Interviewer: The target is a bacterial antibiotic biosynthesis monooxygenase.

Target sequence: MIVVVFRNRLREGIEKAYKDEAQAMSVIAREMPGYISHKSFTADDGERVTIVEYESEAAVRAWARDPRHVAAKRLGRKEFYSEYKVQICSLTREGRFARE

Starting minibinder: GYKEIKEKLIEELMEGFGLKSKEEALNFAKKYKQGEEELDKDKNLSKEKQIKLEDLMVKAYELILLVKGREKEAEEFKKDAEENYKEYFN

Co-folded model of the target and the binder:
């Protein structure tokens, strides 16, 4: 399993436009082969992180080359992000807890 | 020119996926735009072969833009695809 960590900061005044684009990309991402899950978080200082889980490195390669994702990343660099970084990690161990 | 680029992309798709005609290559490129399910069907593929298949899928999208007469977008897409890939696999 591969975990992708996408950390970013948005430019000012574009939060609604970004939310709409992120929602559209979420719909596409959920349909990609090998997709498991994703979730986004915003820190108190405004930094954002999206954590995405994929079955394999091949699934991540397919996502990185998907034309709709490529177009969204171009739009993000042009209009939305002031900075970002992408970290691609192999999952080595996982533990769980949930209260019933 | 763009006509020569289109013919080369068609030939590459035919060779890479075992397609027998130009029409099959164009239909394949259209189906690729609808989904990438064919890449994940055989998880026993070598890493080198998986990378080649993914490269062919990028070329399929480039071909569709060229067929629609959107040549500048095809050039921009090719550049953007390379840049996005390097962010993940550099």

Designer: All structures and binding outcomes here are computed predictions, not measurements.

Interviewer: What does the binder substitution E36W do?

Designer: It ranks far better than the start. Glu36, on binder helix 3, has no stable contact with the target, whereas Trp36 rests against target Ala62. The large ring probably covers nonpolar surface that the small alanine leaves accessible. Binder Tyr85 loses its hydrogen bond to target Arg61, apparently an affordable cost. This variant becomes the template, the best design so far and the basis for further substitutions.

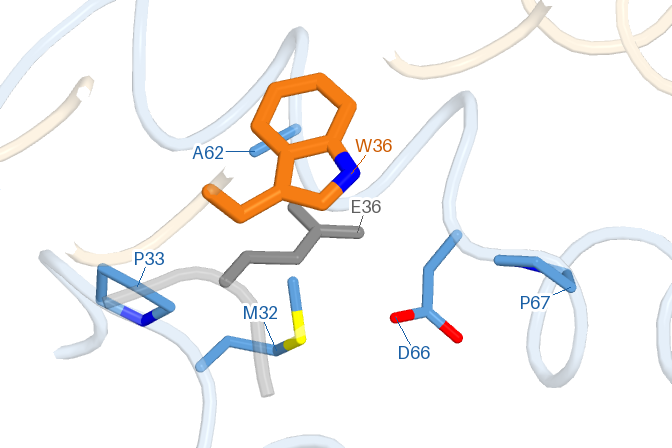
E36W near target Met32, Pro33, Ala62, Asp66 and Pro67, with the old side chain gray, the new one orange and target residues blue. Only one of the repeated predictions is pictured each time, with dashes for its possible hydrogen bonds; the discussion ignores those that don't recur across predictions.

Interviewer: And Y85F/E87A, on helix 5?

Designer: The pair ranks worse than the template. Phe85 keeps the tyrosine's contacts with target Arg61 and Arg65. Ala87, however, only grazes target Val86, where Glu87 forms salt bridges with target Lys73 and Arg77 and a hydrogen bond with target Tyr84. Losing that polar network is the likelier cause, though the two substitutions are not separated.

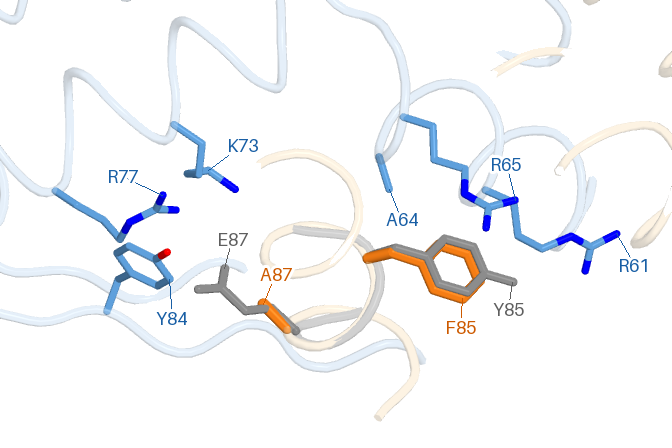
Y85F/E87A with target Arg61, Ala64, Arg65, Lys73, Arg77 and Tyr84.

Interviewer: How does Y32F fare?

Designer: It is predicted to be highly damaging. Tyr32, on helix 3, lies against target Pro67, and with phenylalanine the binder cannot be placed reliably on the target. Only the hydroxyl is removed, which suggests that it matters, but the proline contact alone does not explain why.

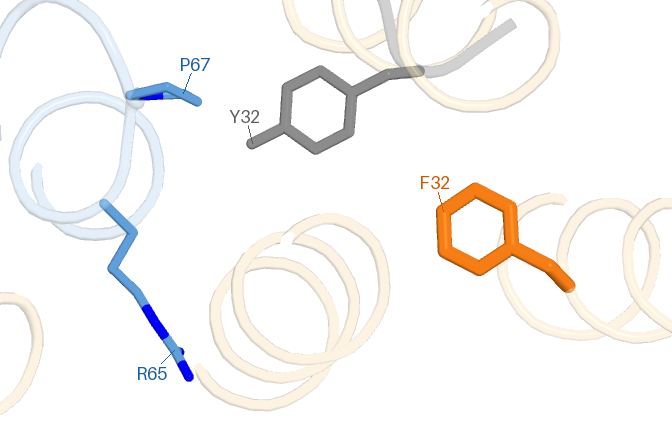
Y32F laid onto the template's pose, with target Arg65 and Pro67.

Interviewer: What about Q50W, on helix 4?

Designer: That variant ranks far worse. Gln50 only brushes target Ala58 and Arg61. Trp50 settles against Ala58, but binder Lys47 loses its salt bridge to target Glu57, binder Ile51 its packing against target Arg61, and binder Glu54 its salt bridge to that arginine. The bulky ring seems to gain its contact by disturbing its neighbours.

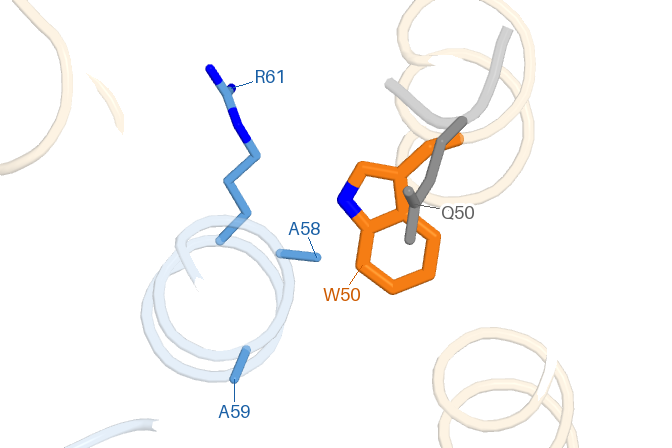
Q50W with target Ala58, Ala59 and Arg61.

Interviewer: What happens with E54W?

Designer: It ranks far worse than the template. Glu54, on helix 4, lies along target Arg61 and pairs with its positive charge, while the variant has no dependable binding pose. Tryptophan cannot form that salt bridge and may also crowd the site.

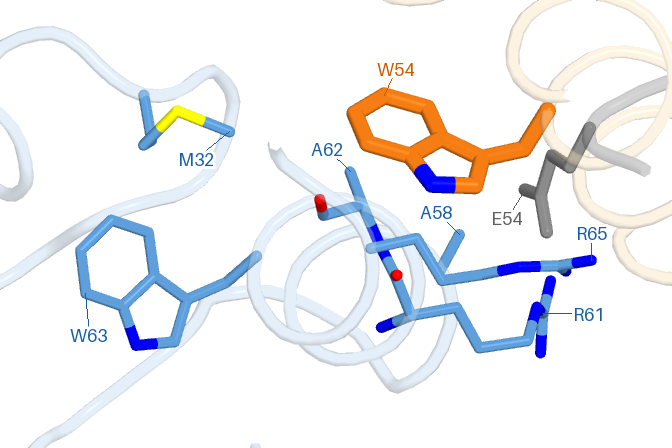
E54W laid onto the template's pose, with target residues including Ala58, Arg61, Ala62 and Arg65.

Interviewer: And G16A, on helix 1?

Designer: It is predicted to be damaging. Neither glycine nor alanine makes a lasting target contact here, and the one change at the interface is a new salt bridge from binder Lys33 to target Glu31. The contacts do not explain the result.

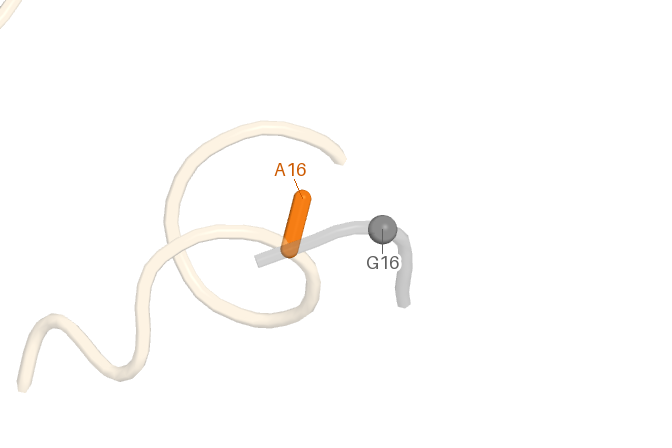
G16A, with no target residue close enough to be drawn.

Interviewer: How does Y32V/D80R compare?

Designer: It ranks far worse. In the template, binder Tyr32 meets target Pro67, and Asp80 on helix 5 forms a salt bridge with target Arg74. The variant's placement is uncertain. Valine removes the aromatic side chain, and arginine puts a positive charge where it would face another. Either could hurt, and their effects cannot be told apart.

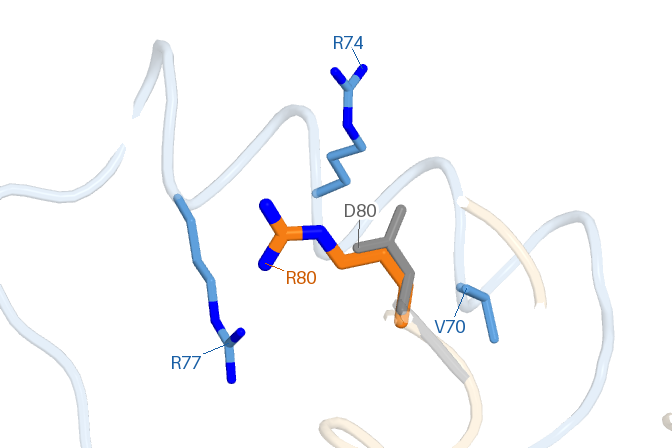
D80R with target Val70, Arg74 and Arg77.

Interviewer: What does D55P do?

Designer: The substitution is predicted to be severely damaging. Asp55, on helix 4, forms a salt bridge with target Arg65. Pro55 still touches that arginine but offers no charge. Proline also lacks the backbone amide hydrogen that a helix uses, so it may distort this segment.

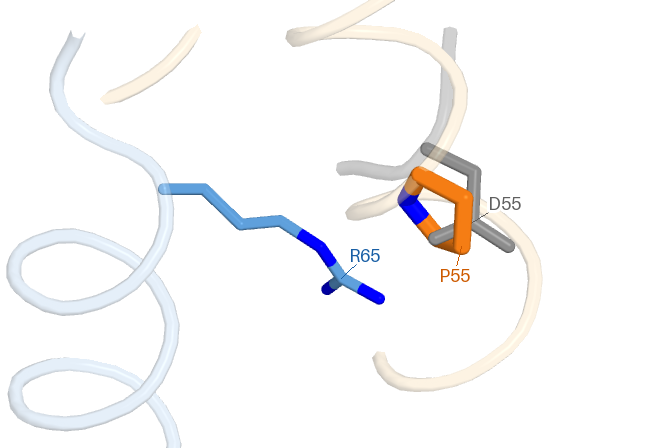
D55P with target Arg65.

Interviewer: And D55T at the same position?

Designer: This too ranks far worse. Threonine cannot replace the salt bridge to target Arg65, and no reliable pose emerges. Both replacements remove the negative charge, which points to its importance. Both also suit helices poorly, threonine less drastically, so a backbone effect remains possible.

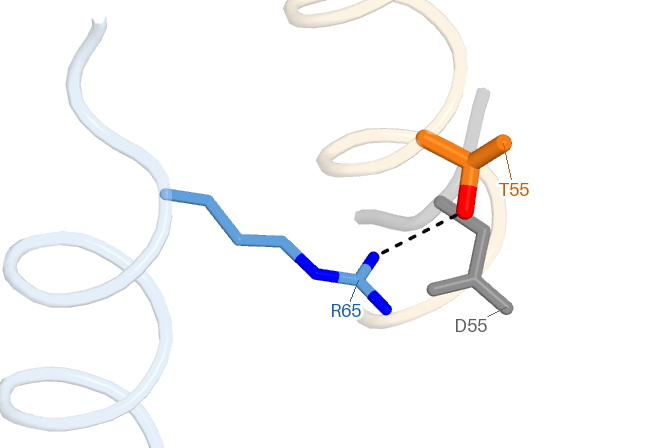
D55T with target Arg65.

Interviewer: What about F89I, near the end of helix 5?

Designer: It is predicted to be tolerated, ranking about level with the template. Phe89 lies against target Glu57, Val60 and Arg61, and Ile89 keeps the valine and arginine contacts. A smaller hydrophobic side chain appears sufficient, but with no clear gain the template keeps Phe89.

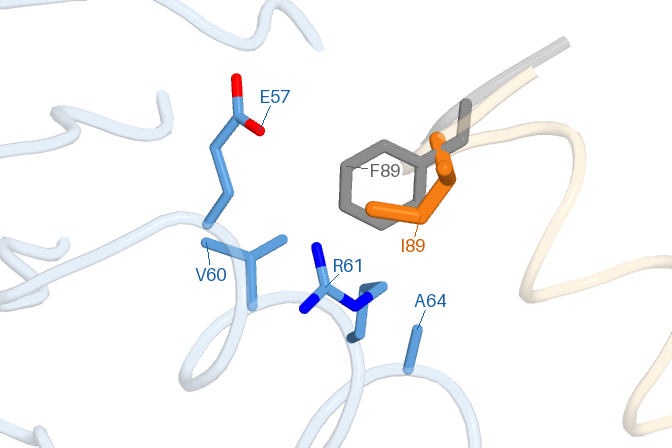
F89I with target Glu57, Val60, Arg61 and Ala64.

Interviewer: How does F77Y fare?

Designer: It is predicted to be advantageous. Phe77, on binder helix 5, contacts target Pro67 and Val70. Tyrosine keeps the proline contact and adds a hydrogen bond to the backbone of target Arg65, plausibly the source of the gain, since it anchors the ring to a relatively fixed partner. Binder Asp80 now covers target Val70, and binder Ala81 meets target Arg65. F77Y joins E36W in the template.

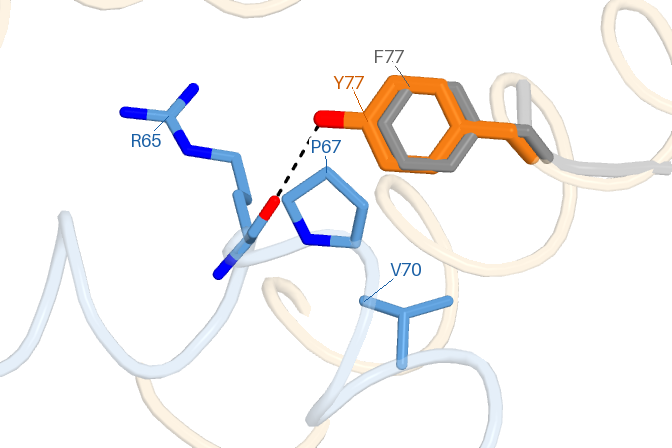
F77Y with target Arg65, Pro67 and Val70.

Interviewer: What happens with E87F?

Designer: The variant ranks worse. Binder Phe87 sits against target Tyr84 and Val86, but gives up the glutamate's salt bridges to target Lys73 and Arg77 and its hydrogen bond to Tyr84. Binder Asn84 also loses its hydrogen bond to that lysine. Together with the variant containing E87A, this suggests that the site favors an acidic side chain over a nonpolar one.

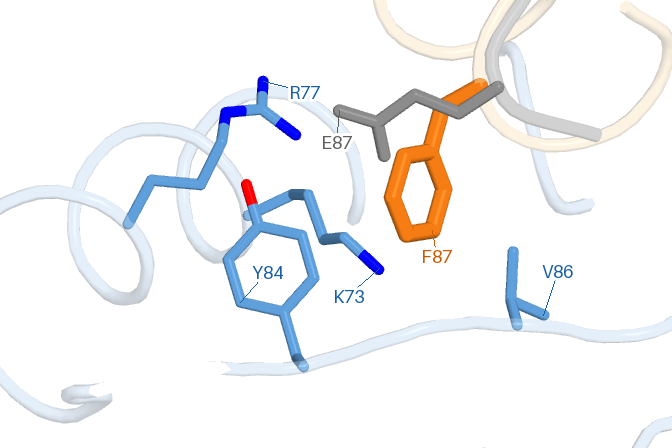
E87F with target Lys73, Arg77, Tyr84 and Val86.

Interviewer: And K33L, on helix 3?

Designer: It ranks far worse. Binder Lys33 sits near the similarly charged target Arg68, while Leu33 has no persistent target contact. Removing a repulsion might be expected to help, so these contacts do not account for the drop. The lysine reaches target Glu31 in some other variants, but that is only a hint of its role.

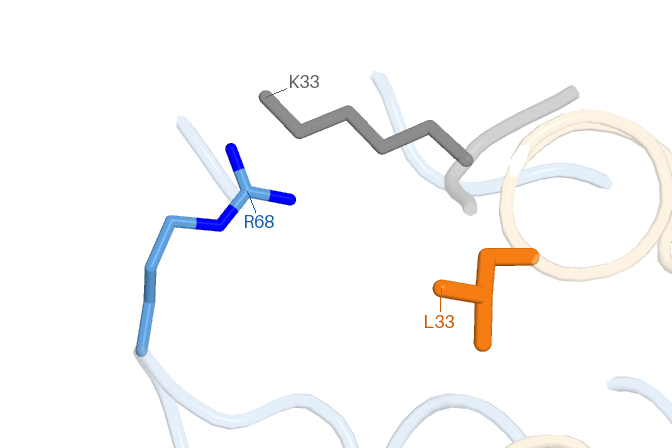
K33L with target Arg68.

Interviewer: What does E37K/I51L do?

Designer: The pair ranks better. On helix 3, Lys37 only skims target Pro33, as Glu37 does. On helix 4, Leu51 rests against target Arg61, as Ile51 does. These similar contacts leave the gain unexplained. Leucine's greater preference for helices or the charge reversal could contribute, but neither can be credited alone. Both substitutions enter the template.

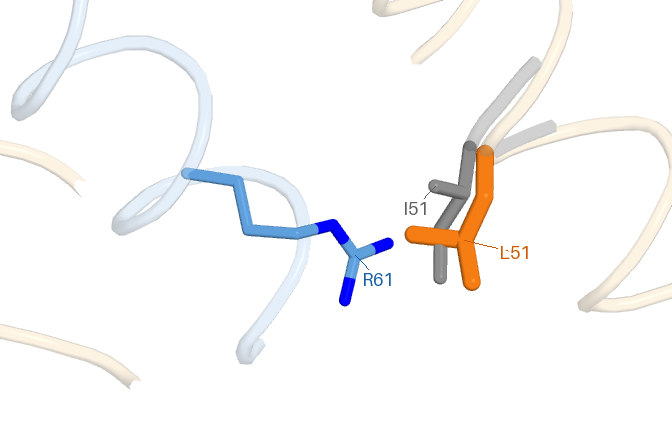
I51L with target Arg61.

Interviewer: How about Y32F/K52E?

Designer: That combination is predicted to be strongly damaging. Phe32 loses the tyrosine's contact with target Pro67, while position 52, on helix 4, has no regular target partner as either lysine or glutamate. Binder Tyr88 also loses contact with target His69. Since Y32F alone ranks far worse on an earlier template, it is the likelier cause.

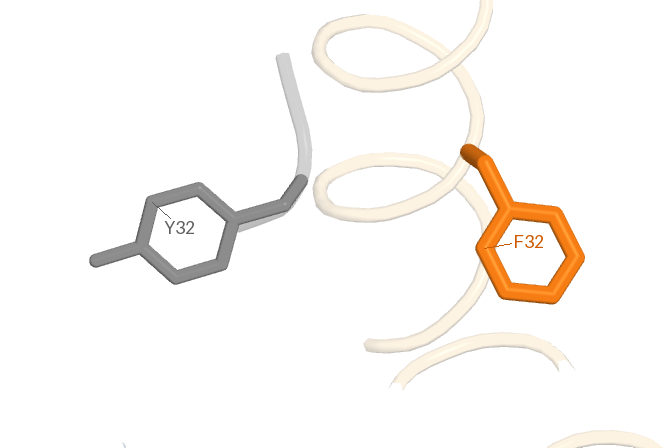
Y32F with the old binder laid onto the new pose and no target residue close enough to be drawn.

Interviewer: And Y61L, on helix 4?

Designer: It ranks worse than the template. Binder Tyr61 and Leu61 both touch target Pro67, although binder Asp40 loses its contact with target Pro33 in the variant. Aromatic faces often stack well against proline rings, so leucine may make a poorer version of the same contact.

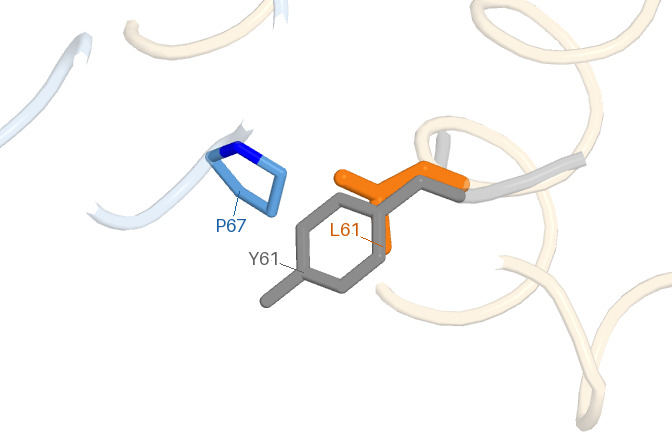
Y61L with target Pro67.

Interviewer: What is the outcome for D40S?

Designer: The ranking is essentially unchanged. Asp40, on helix 3, lies against target Pro33 but also near the negative charge of target Glu55. Ser40 only lightly touches target Pro33 and Ala58, and binder Trp36 gains a contact with target Arg65. Reduced repulsion may offset the weaker packing at position 40. The template retains Asp40.

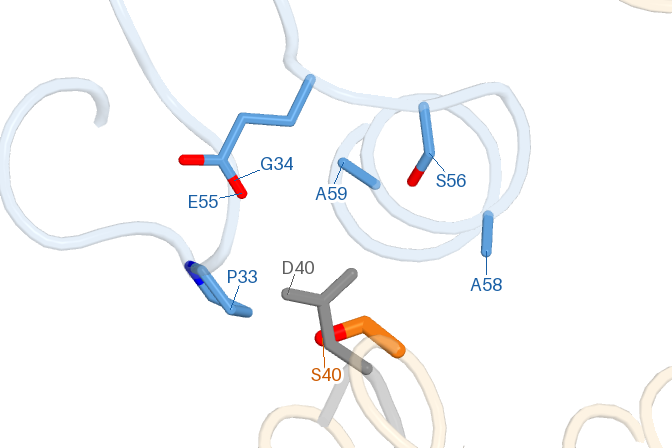
D40S with target residues including Pro33, Glu55 and Ala58.

Interviewer: How does Y88F compare?

Designer: It is predicted to be tolerated, ranking about the same. Tyr88, on binder helix 5, nestles among target Val60, Ala64, His69, Val86 and Ile88. Phenylalanine trades the histidine contact for target Trp63 and keeps the rest. In this largely hydrophobic patch, the ring seems to matter more than the hydroxyl. Tyr88 stays.

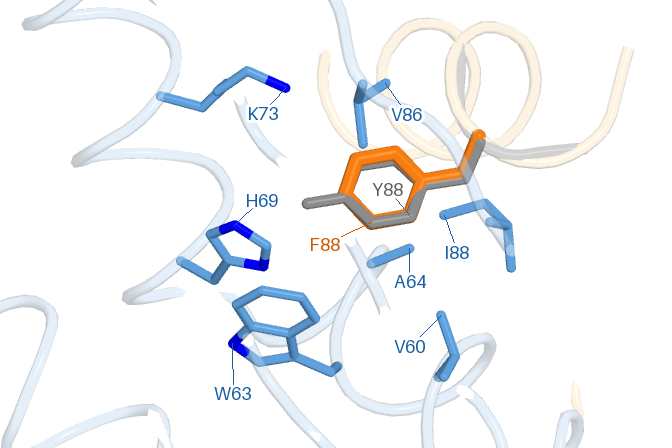
Y88F with target residues including Val60, Trp63, Ala64, His69, Val86 and Ile88.

Interviewer: Which design ranks best overall?

Designer: The one carrying E36W/E37K/I51L/F77Y. It ranks far better than the start, and its interface is predicted with confidence.

Final sequence: GYKEIKEKLIEELMEGFGLKSKEEALNFAKKYKQGWKELDKDKNLSKEKQLKLEDLMVKAYELILLVKGREKEAEEYKKDAEENYKEYFN

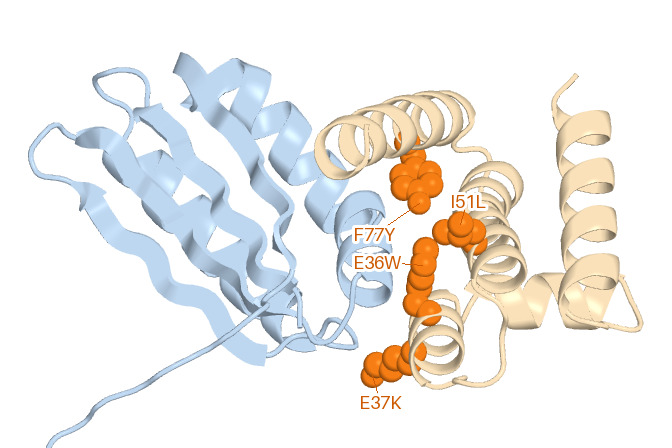
The whole final complex, with the target pale blue, the binder pale orange and the side chains of E36W/E37K/I51L/F77Y as orange spheres.

Interviewer: What does this target want from a binder?

Designer: The predictions favor aromatic side chains along the target's helical surface: tryptophan at binder position 36 against target Ala62, and tyrosines at binder positions 32, 61 and 77 around target Pro67. Tyrosine outranks phenylalanine at both 32 and 77, with a backbone hydrogen bond as the likely reason at 77. The hydrophobic patch around target Val60 appears more forgiving, accepting tyrosine or phenylalanine at binder position 88 and phenylalanine or isoleucine at 89.

They also favor acidic residues facing the target's positive charges: binder Glu54 and Asp55 toward target Arg61 and Arg65, and binder Glu87 toward target Lys73 and Arg77. Binder Asp80, opposite target Arg74, fits the pattern on weaker evidence. The binder's Lys37 and Leu51 are favored as a pair, and its Gly16 and Lys33 are best kept, although the contacts do not show why.

The predictions argue against trading those salt bridges for nonpolar contacts, against tryptophan at binder positions 50 and 54, against proline or threonine at 55, and against trimming the tyrosines that surround target Pro67.